Side-chain replacements in an antibody Fv against a HEPN domain protein

Target, a bacterial HEPN domain-containing protein: MSLEESERKELISYRLDEARETIADVQLLIDNDRLRAAVNRIYYGMFYSLLALGLAYQFETSKHQQLLGWFNKNFIHEGLIDPKFGKIINKASNRRTQGDYESYVEFNKEVILEMFVEMQEFISEIERCLNQE

Starting Fv, with heavy (HC) and light (LC) chains each numbered sequentially: VH: QVQLVQSGAEVKKPGASVKVSCKASGYNSFLQAYHWVRQAPGQGLEWMGRIALYYGNTKYAPRLQDRVTMTRDTSTSTVYMELSSLRSEDTAVYYCARSDGGGPGPGGYWGQGTTVTVSS VL: DVVMTQSPLSLPVTLGQPASISCKSSQSLLDSQGDNDLNWFQQRPGQSPRRLIYEASNRASGVPDRFSGSGSGTDFTLKISRVEAEDVGVYYCMQSLSTTKTFGQGTRLEIK

Structure prediction before any mutation:
């Protein structure tokens, strides 16, 4: 394994750790009825896991829509990952945007708990795909 | 090092079937699409289809979809292409190719090719 | 299916001179991300193909700077700034916009 590959594996691990940390953050936010903040962290947790996937494929971007487009084009459209995961992150992205710009939007706790389950499924699937045992 | 190693040459009669294997090794081989591309003598490249190694789902070229079947064995990281009802025009070199981060489709990693000859 | 048409089909070139190959698609290859999903492959005599260019203009790893791709929508060009002996072979464009990939007919590059 080259030095460059070793460094990339470390960065991948770092991004997956960020994704896992957001799971704990979301649980804490939901427990404290911080539902708007929970929706934000649900999206970012999945986004961090996609940054890890991008690193494994040497694709890097700071732009959300570029990363989501890359994921959809290379994995969802090509059938490499179950298309439900494209729907999950797109839903979370849309809800985050609504929460950021529409202060009157009410967040239903039952919906957010469902999104939290979907988040954990998403991150787990990305981790399993990157862990090539 | 990503490597794709294909099974050996085959000689078949018209009406028979052929099954070509492609064993993958190397980084990220498991979460990849594997494409089959054939090339008749003196002719260009023809995309036949692809299979995702992990999920096993397939997409076939419309012209071949009634005769081609792609399968895989995840435990050996091997993908297979089977072409049935062989005709003389199916005589070709059959390549497997792996996708990479440069977009959908066959990428930079190709097998050595498998020659299939269909003759009476 | 997206039809890919290459010209010329045969391209004799003097060593050290530039070469240019055209590829036209029956429909735009511009995707929703603003990328053109057009690839170029090289096949040297007796070898498997290898990818030279992806997304119309990005060189694949290990491809020399003398290879460049350009174009958008339906019209694309592969250029070799100075042809070398090792560049002999057949060049193919391929669209990857559709889930059904299609290649051009190929352009045979030969040294005069």
């Amino acid at each position: 394994m080259s030095l460059e590959e070793s460094e990339r594996k470390e960065l991948i691990s770092y991004r997956l750790d960020e994704a896992r940390e957001t799971i704990a953050d979301v649980q804490l936010l939901i427990d404290n009825d911080r539902l708007r903040a929970a929706v934000n962290r649900i999206y970012y947790g999945m986004f961090y896991s996609l940054l890890a996937l991008g690193l494994a494929y040497q694709f890097e971007t700071s732009k959300h829509q570029q990363l989501l487009g890359w994921f959809n084009k290379n994995f969802i459209h090509e059938g490499l990952i179950d298309p439900k995961f494209g729907k999950i992150i797109n839903k979370a992205s849309n809800r985050r945007t609504q929460g950021d710009y529409e202060s009157y939007v009410e967040f239903n706790k039952e919906v957010i708990l469902e999104m939290f389950v979907e988040m954990q499924e998403f991150i787990s699937e990305i981790e399993r795909c990157l862990n090539q045992e | 090092q990503v490597q794709l190693v294909q099974s050996g040459a085959e000689v078949k009669k018209p009406g028979a079937s052929v099954k070509v294997s492609c064993k993958a090794s190397g980084y990220n081989s498991f979460l990849q699409a594997y494409h089959w591309v054939r090339q008749a003598p003196g002719q260009g490249l023809e995309w036949m289809g692809r299979i995702a190694l992990y999920y096993g789902n397939t997409k076939y070229a419309p012209r071949l979809q009634d005769r081609v079947t792609m399968t895989r064995d995840t435990s050996t990281s091997t993908v297979y292409m089977e072409l049935s009802s062989l005709r003389s025009e199916d005589t070709a070199v059959y390549y497997c190719a792996r996708s990479d981060g440069g977009g959908p489709g066959p990428g930079g990693y190709w097998g050595q090719g498998t020659t299939v000859t269909v003759s009476s | 299916d997206v039809v890919m048409t290459q010209s010329p089909l045969s391209l004799p070139v003097t060593l050290g001179q530039p070469a240019s190959i055209s590829c036209k698609s029956s429909q735009s290859l511009l995707d929703s991300q603003g990328d053109n999903d057009l690839n170029w492959f090289q096949q040297r005599p007796g070898q498997s193909p290898r990818r030279l260019i992806y997304e119309a203009s990005n060189r694949a790893s290990g491809v020399p700077d003398r290879f460049s791709g350009s174009g958008s929508g339906t019209d694309f060009t592969l250029k070799i700034s100075r042809v070398e002996a090792e560049d002999v072979g057949v060049y193919y464009c391929m669209q990857s916009l559709s889930t059904t990939k299609t290649f051009g007919q190929g352009t045979r590059l030969e040294i005069k």

All structures and all shifts in binding described here are computed predictions, and none has been checked by experiment.

1. The mutant carries HC Asn57Gln and HC Gly105Phe. In the starting Fv, the first parent, Asn57 hydrogen-bonds to the backbone of target Gly79, and Gly105 grazes target Glu78. Predicted affinity is lower, and the parent stays. The mutant cannot be placed reliably on the target, so its contacts offer no explanation.

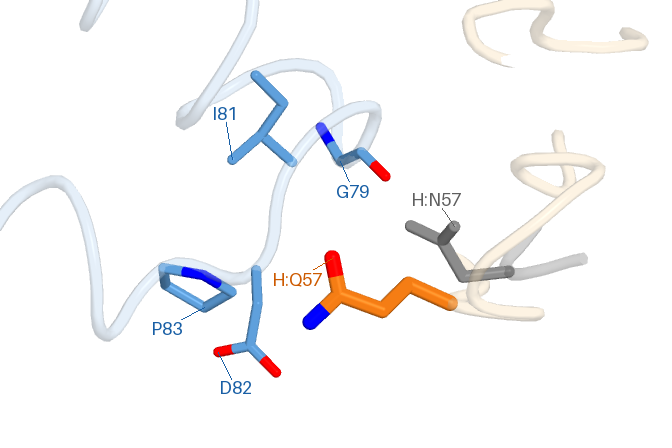
HC Asn57Gln near target Gly79 and Asp82, with the old side chain gray, the new one orange and target residues blue. Throughout, dashed lines are the polar contacts of just the one model drawn; only those that persist from model to model count as bonds in the text.

2. HC Gln32Asn is paired with HC Tyr55Arg. Gln32 hydrogen-bonds to target Tyr57, while Tyr55 lies against target Leu80 and Ile81 and hydrogen-bonds to Glu125. Predicted affinity is much higher, and this mutant becomes the parent. Asn32 keeps the bond to Tyr57. Arg55 gives up Glu125 but bonds to the Gly79 backbone and runs along Leu80, Ile81 and Asp82. Arginine plausibly suits this loop by combining a nonpolar stem with a hydrogen-donating tip, although the effects of the two replacements cannot be separated.

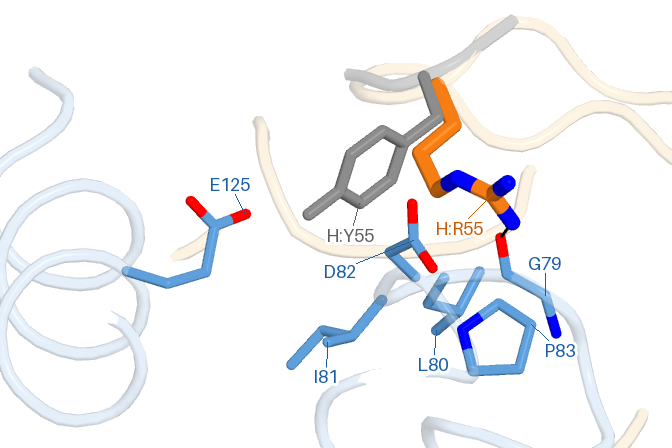
HC Tyr55Arg with target Gly79, Leu80, Ile81, Asp82 and Glu125.

3. HC Tyr27Asn and LC Glu55Ala replace a ring that rests on target Ala56 and a carboxylate that forms a salt bridge with target Lys73. The mutant has lower predicted affinity and is set aside. Asn27 only brushes target Gln132, Ala55 makes no lasting contact, and neighboring HC Asn28 loses its bond to the Ala56 backbone. Either the lost packing or the lost ion pair could be responsible.

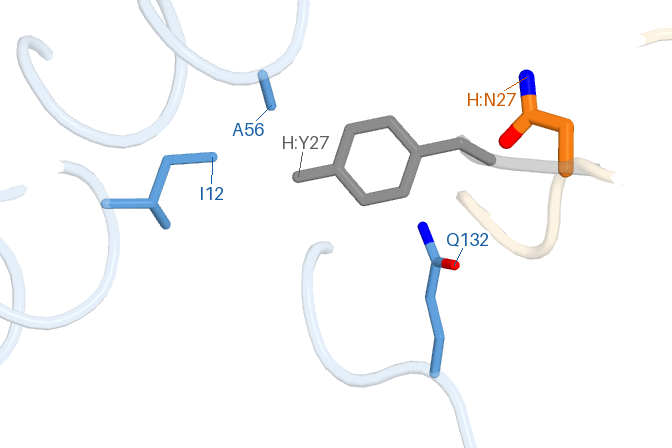
HC Tyr27Asn with target Ile12, Ala56 and Gln132.

4. HC Tyr54Phe and HC Arg55Lys alter adjacent residues of CDR-H2. In the parent, Tyr54 hydrogen-bonds to target Glu125 and Arg128, and Arg55 follows the target loop from Gly79 to Asp82. Predicted affinity is much lower, so neither is kept. Phe54 lies against target Arg128 and Cys129 but has no hydroxyl for bonding. Lys55 leaves the loop to pair with Glu125, close to the like charge of Arg128. A positive charge alone seems insufficient to reproduce arginine's contacts.

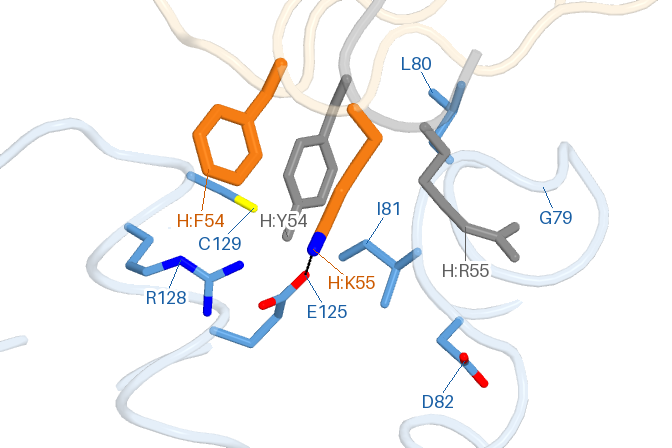
HC Tyr54Phe and Arg55Lys with target Gly79 to Asp82, Glu125, Arg128 and Cys129.

5. HC Tyr54Leu and HC Arg55Met replace the same partners of target Glu125 and Gly79 with nonpolar residues. The result is lower predicted affinity, and the parent is retained. Leu54 scarcely reaches target Cys129, while Met55 touches target Leu80 and Asp82 without bonding to Gly79. This patch appears to reward hydrogen bonding as well as nonpolar coverage.

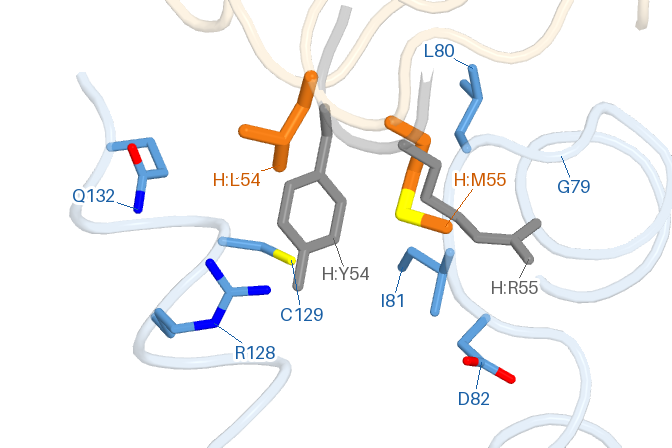
HC Tyr54Leu and Arg55Met with target Gly79 to Asp82, Arg128 and Cys129.

6. HC Arg50Leu is combined with LC Glu55Lys. Arg50 donates a hydrogen bond to the backbone of target Glu78, and Glu55 pairs with target Lys73. Predicted affinity is much lower, and the mutant is dropped. Each new side chain makes only glancing contact with the former partner. Leucine cannot supply the hydrogen bond, and lysine brings a positive charge toward another, so both may contribute.

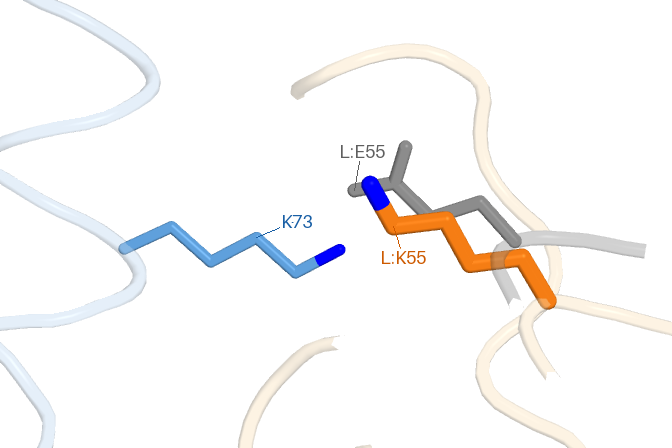
LC Glu55Lys with target Lys73.

7. The replacements are HC Gly26His and HC Ala52Met. Gly26 has no persistent target contact, whereas the Ala52 methyl group sits against target Leu80. With much lower predicted affinity, the mutant does not displace the parent. No dependable binding geometry emerges. Methionine may be too large for the space beside Leu80, but an effect of losing the flexible glycine cannot be excluded.

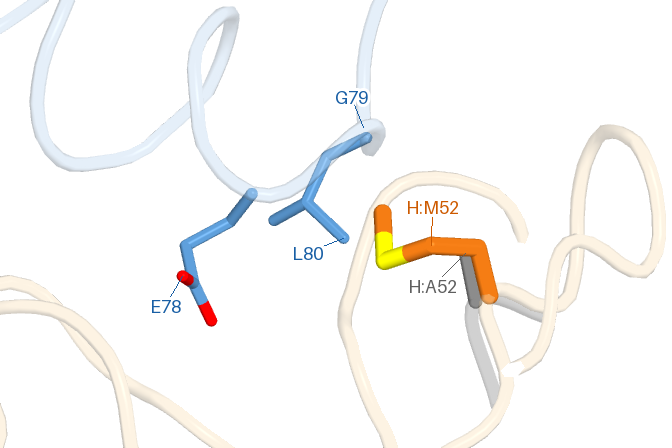
HC Ala52Met, superimposed on the parent's pose, with target Glu78, Gly79 and Leu80.

8. HC Gly101Ser and HC Gly102Thr add small polar side chains to CDR-H3. The Gly101 backbone hydrogen-bonds to target Trp70, and Gly102 skims target Asn74. Predicted affinity is about the same, and the parent stays. Ser101 lacks the Trp70 bond, Thr102 finds no stable partner, and HC Tyr27 and Asn28 lose contacts around target Ala56. LC Thr99 gains a contact with target His77, but the contacts do not clearly explain the even balance.

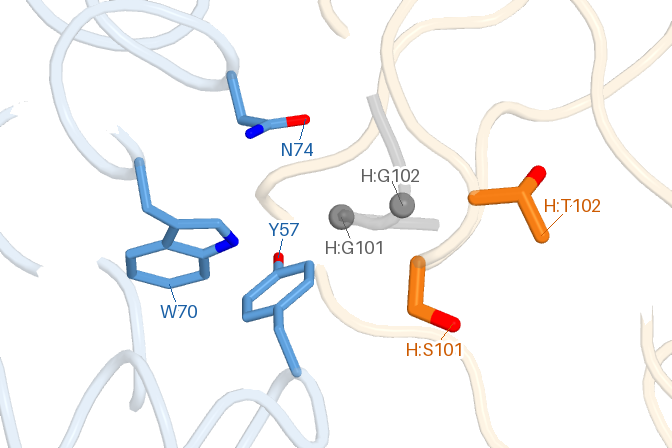
HC Gly101Ser and Gly102Thr with target Tyr57, Trp70 and Asn74.

9. HC Leu31Met accompanies HC Asn57His. Leu31 nestles among target Phe75, Leu80, Ile81 and Cys129, with its backbone bonded to target Tyr57, and Asn57 bonds to the target Gly79 backbone. Predicted affinity is lower than that of the parent, which is retained. Met31 keeps the backbone bond but packs only against Cys129, and His57 hardly meets Gly79. The missing Gly79 bond is a plausible cause, with an uncertain share from the reduced packing.

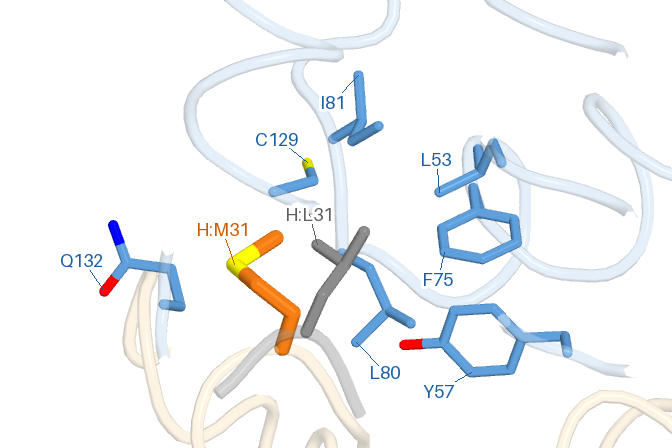
HC Leu31Met with target Tyr57, Phe75, Leu80, Ile81 and Cys129.

10. HC Gly102Ala adds a methyl group to a residue in marginal contact with target Asn74. Predicted affinity is higher, making this mutant the parent. The contact with Asn74 remains marginal, while in another loop the backbones of HC Ser29 and Phe30 gain hydrogen bonds to target Glu133. Local contacts do not explain the gain. Alanine may restrict the motion of the glycine-rich CDR-H3, although threonine here, together with Ser101, brings no benefit.

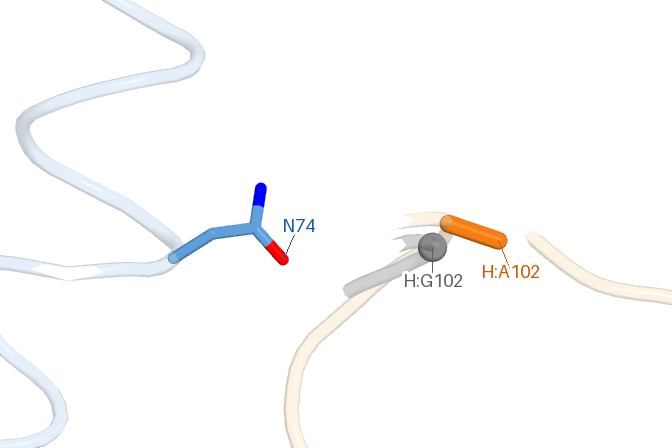
HC Gly102Ala with target Asn74.

11. HC Phe30Asn is tested with HC Asn57His. Phe30 leans on target Gln132 and bonds through its backbone to Glu133, and Asn57 bonds to target Gly79. The pair gives much lower predicted affinity and is discarded. Asn30 stays against Gln132 and forms a main-chain bond with target Cys129, but both Glu133 bonds disappear. His57 again fails to bond to Gly79, which suggests that asparagine fits better there, though that replacement is never tested alone.

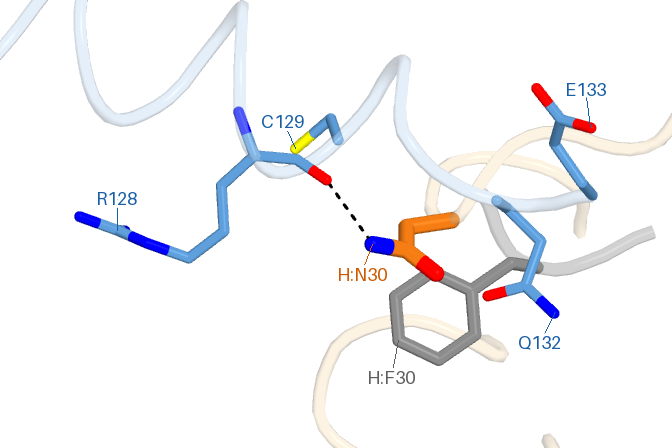
HC Phe30Asn with target Cys129, Gln132 and Glu133.

12. HC Asn32Gln and HC Arg55Tyr restore two starting residues. In the parent, Asn32 touches target Tyr57 and Arg55 spans target Gly79 to Asp82. Predicted affinity is lower, so the parent stands. Gln32 still touches Tyr57, whereas Tyr55 regains target Glu125 at the expense of Gly79 and Asp82. HC Gly103 also loses a bond to target Asn74. The contacts point toward position 55, but the two replacements again act together.

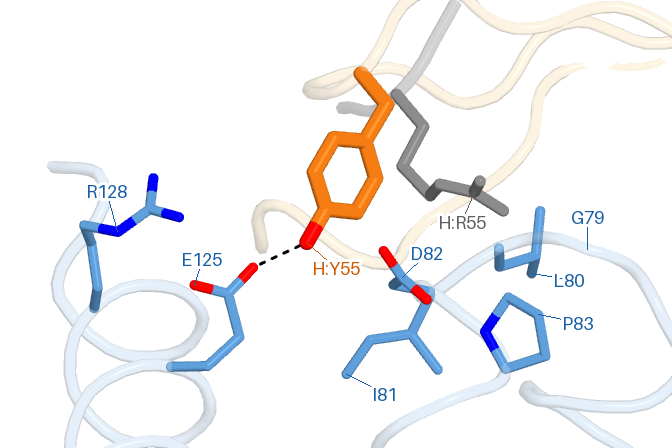
HC Arg55Tyr with target Gly79 to Pro83 and Glu125.

13. HC Asn32Leu and HC Arg55Phe put hydrophobic groups at the same sites, which face target Tyr57 and the Gly79 loop. Here predicted affinity is much lower, and neither is carried forward. The modelled complex is too uncertain for contacts to be read. Neither new side chain can hydrogen-bond, which may explain why this pair fares worse than glutamine and tyrosine.

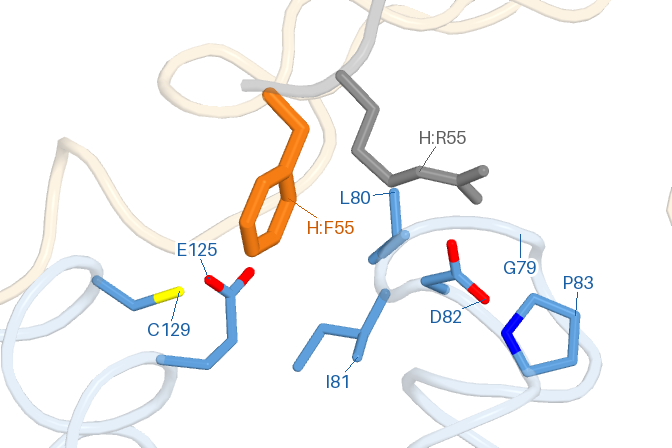
HC Arg55Phe with target Gly79 to Pro83 and Glu125.

14. The mutant combines HC Phe30Met with LC Asp37Arg. Phe30 contacts target Gln132 and Glu133, and Asp37 forms a salt bridge with target Lys73. Its predicted affinity is lower, leaving the parent in place. Met30 retains only the Gln132 contact, and Arg37 lies directly against Lys73. Turning an attraction into a repulsion is a likely cost, perhaps compounded by the lost Glu133 bond.

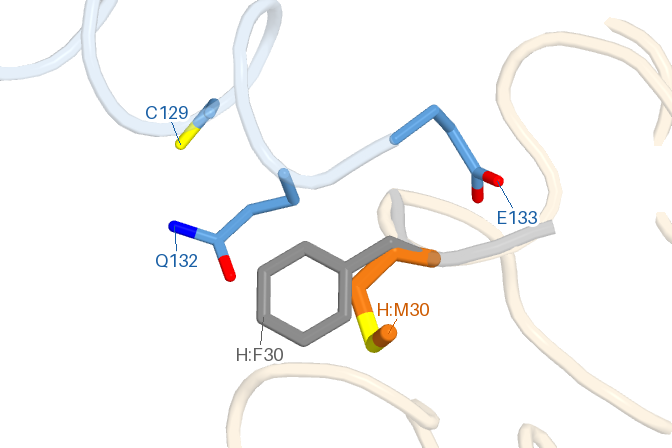
HC Phe30Met with target Cys129, Gln132 and Glu133.

15. HC Leu31Val shortens the side chain that reaches target Phe75, Leu80, Ile81 and Cys129. Predicted affinity is essentially unchanged, and leucine is kept. Val31 rests on target Tyr57 instead. HC Asn32 takes over the backbone bond to Tyr57, and HC Ala33 meets Leu80. Neighboring residues apparently compensate, so even a well-packed side chain can be replaceable.

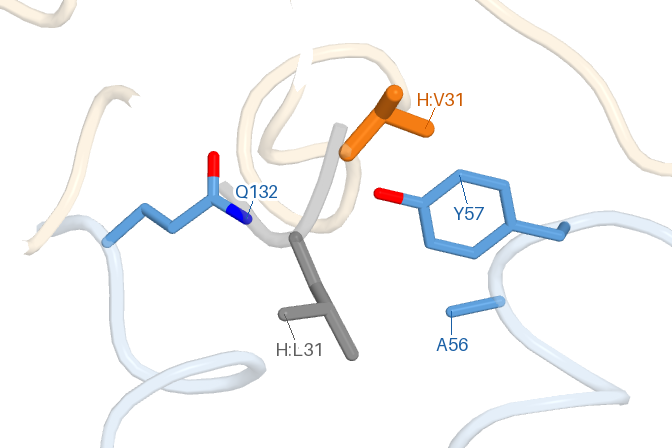
HC Leu31Val, with the parent superimposed on the mutant's pose, near target Ala56, Tyr57 and Gln132.

16. HC Ala102Ile and HC Gly103Ser enlarge two CDR-H3 residues. Ala102 grazes target Asn74, to which the Gly103 backbone hydrogen-bonds. Predicted affinity is higher, and both replacements are kept. Ile102 and Ser103 make the same contacts as their predecessors, and HC Tyr54 gains packing against target Arg128. The local contacts give no reason for the change, but a branched side chain and one fewer glycine may favor the loop's bound shape.

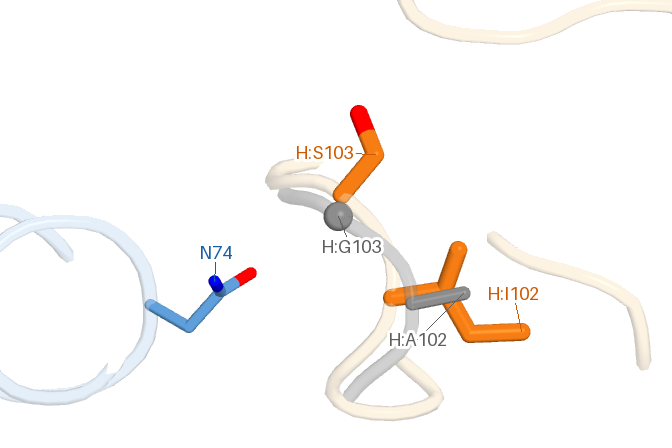
HC Ala102Ile and Gly103Ser with target Asn74.

Mutant 16 is the best design overall, with much higher predicted affinity than the starting Fv and a confidently modelled interface. It carries HC Gln32Asn, Tyr55Arg, Gly102Ile and Gly103Ser.

Final sequence: VH: QVQLVQSGAEVKKPGASVKVSCKASGYNSFLNAYHWVRQAPGQGLEWMGRIALYRGNTKYAPRLQDRVTMTRDTSTSTVYMELSSLRSEDTAVYYCARSDGISPGPGGYWGQGTTVTVSS VL: DVVMTQSPLSLPVTLGQPASISCKSSQSLLDSQGDNDLNWFQQRPGQSPRRLIYEASNRASGVPDRFSGSGSGTDFTLKISRVEAEDVGVYYCMQSLSTTKTFGQGTRLEIK

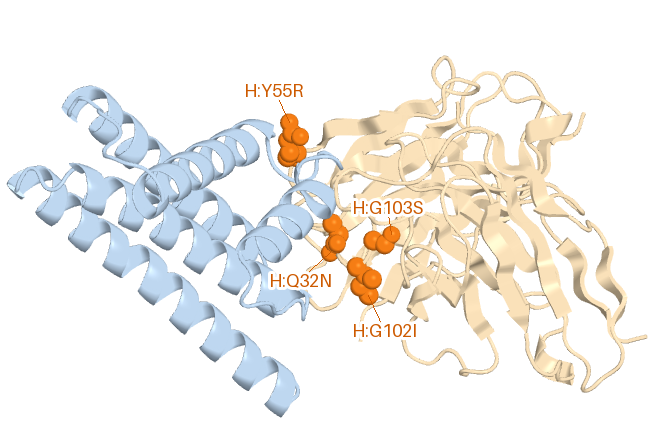
The final complex, with the target pale blue, the Fv pale orange and side chains that differ from the start as orange spheres.

The predictions favor a binder that hydrogen-bonds to the backbone of the target's Glu78 to Asp82 loop through HC Arg50, Arg55 and Asn57, with a small HC Ala52 beside Leu80. They also favor aromatic HC Tyr27 and Phe30 against target Ala56 and Gln132, polar HC Asn32 at target Tyr57, and the HC Tyr54 hydroxyl at target Glu125. HC position 31 accepts leucine or valine. Target Lys73 is best met by the acidic cluster of LC Asp31, Asp35, Asp37 and Glu55. CDR-H3 bonds to target Trp70 and Asn74 through its backbone and does best with Ile102 and Ser103.

Most of these preferences are inferred from paired replacements. Within that limit, the predictions argue against positive charge near target Lys73, bulk at HC 52, larger side chains at HC 57, and removal of the hydrogen-bonding groups of CDR-H2.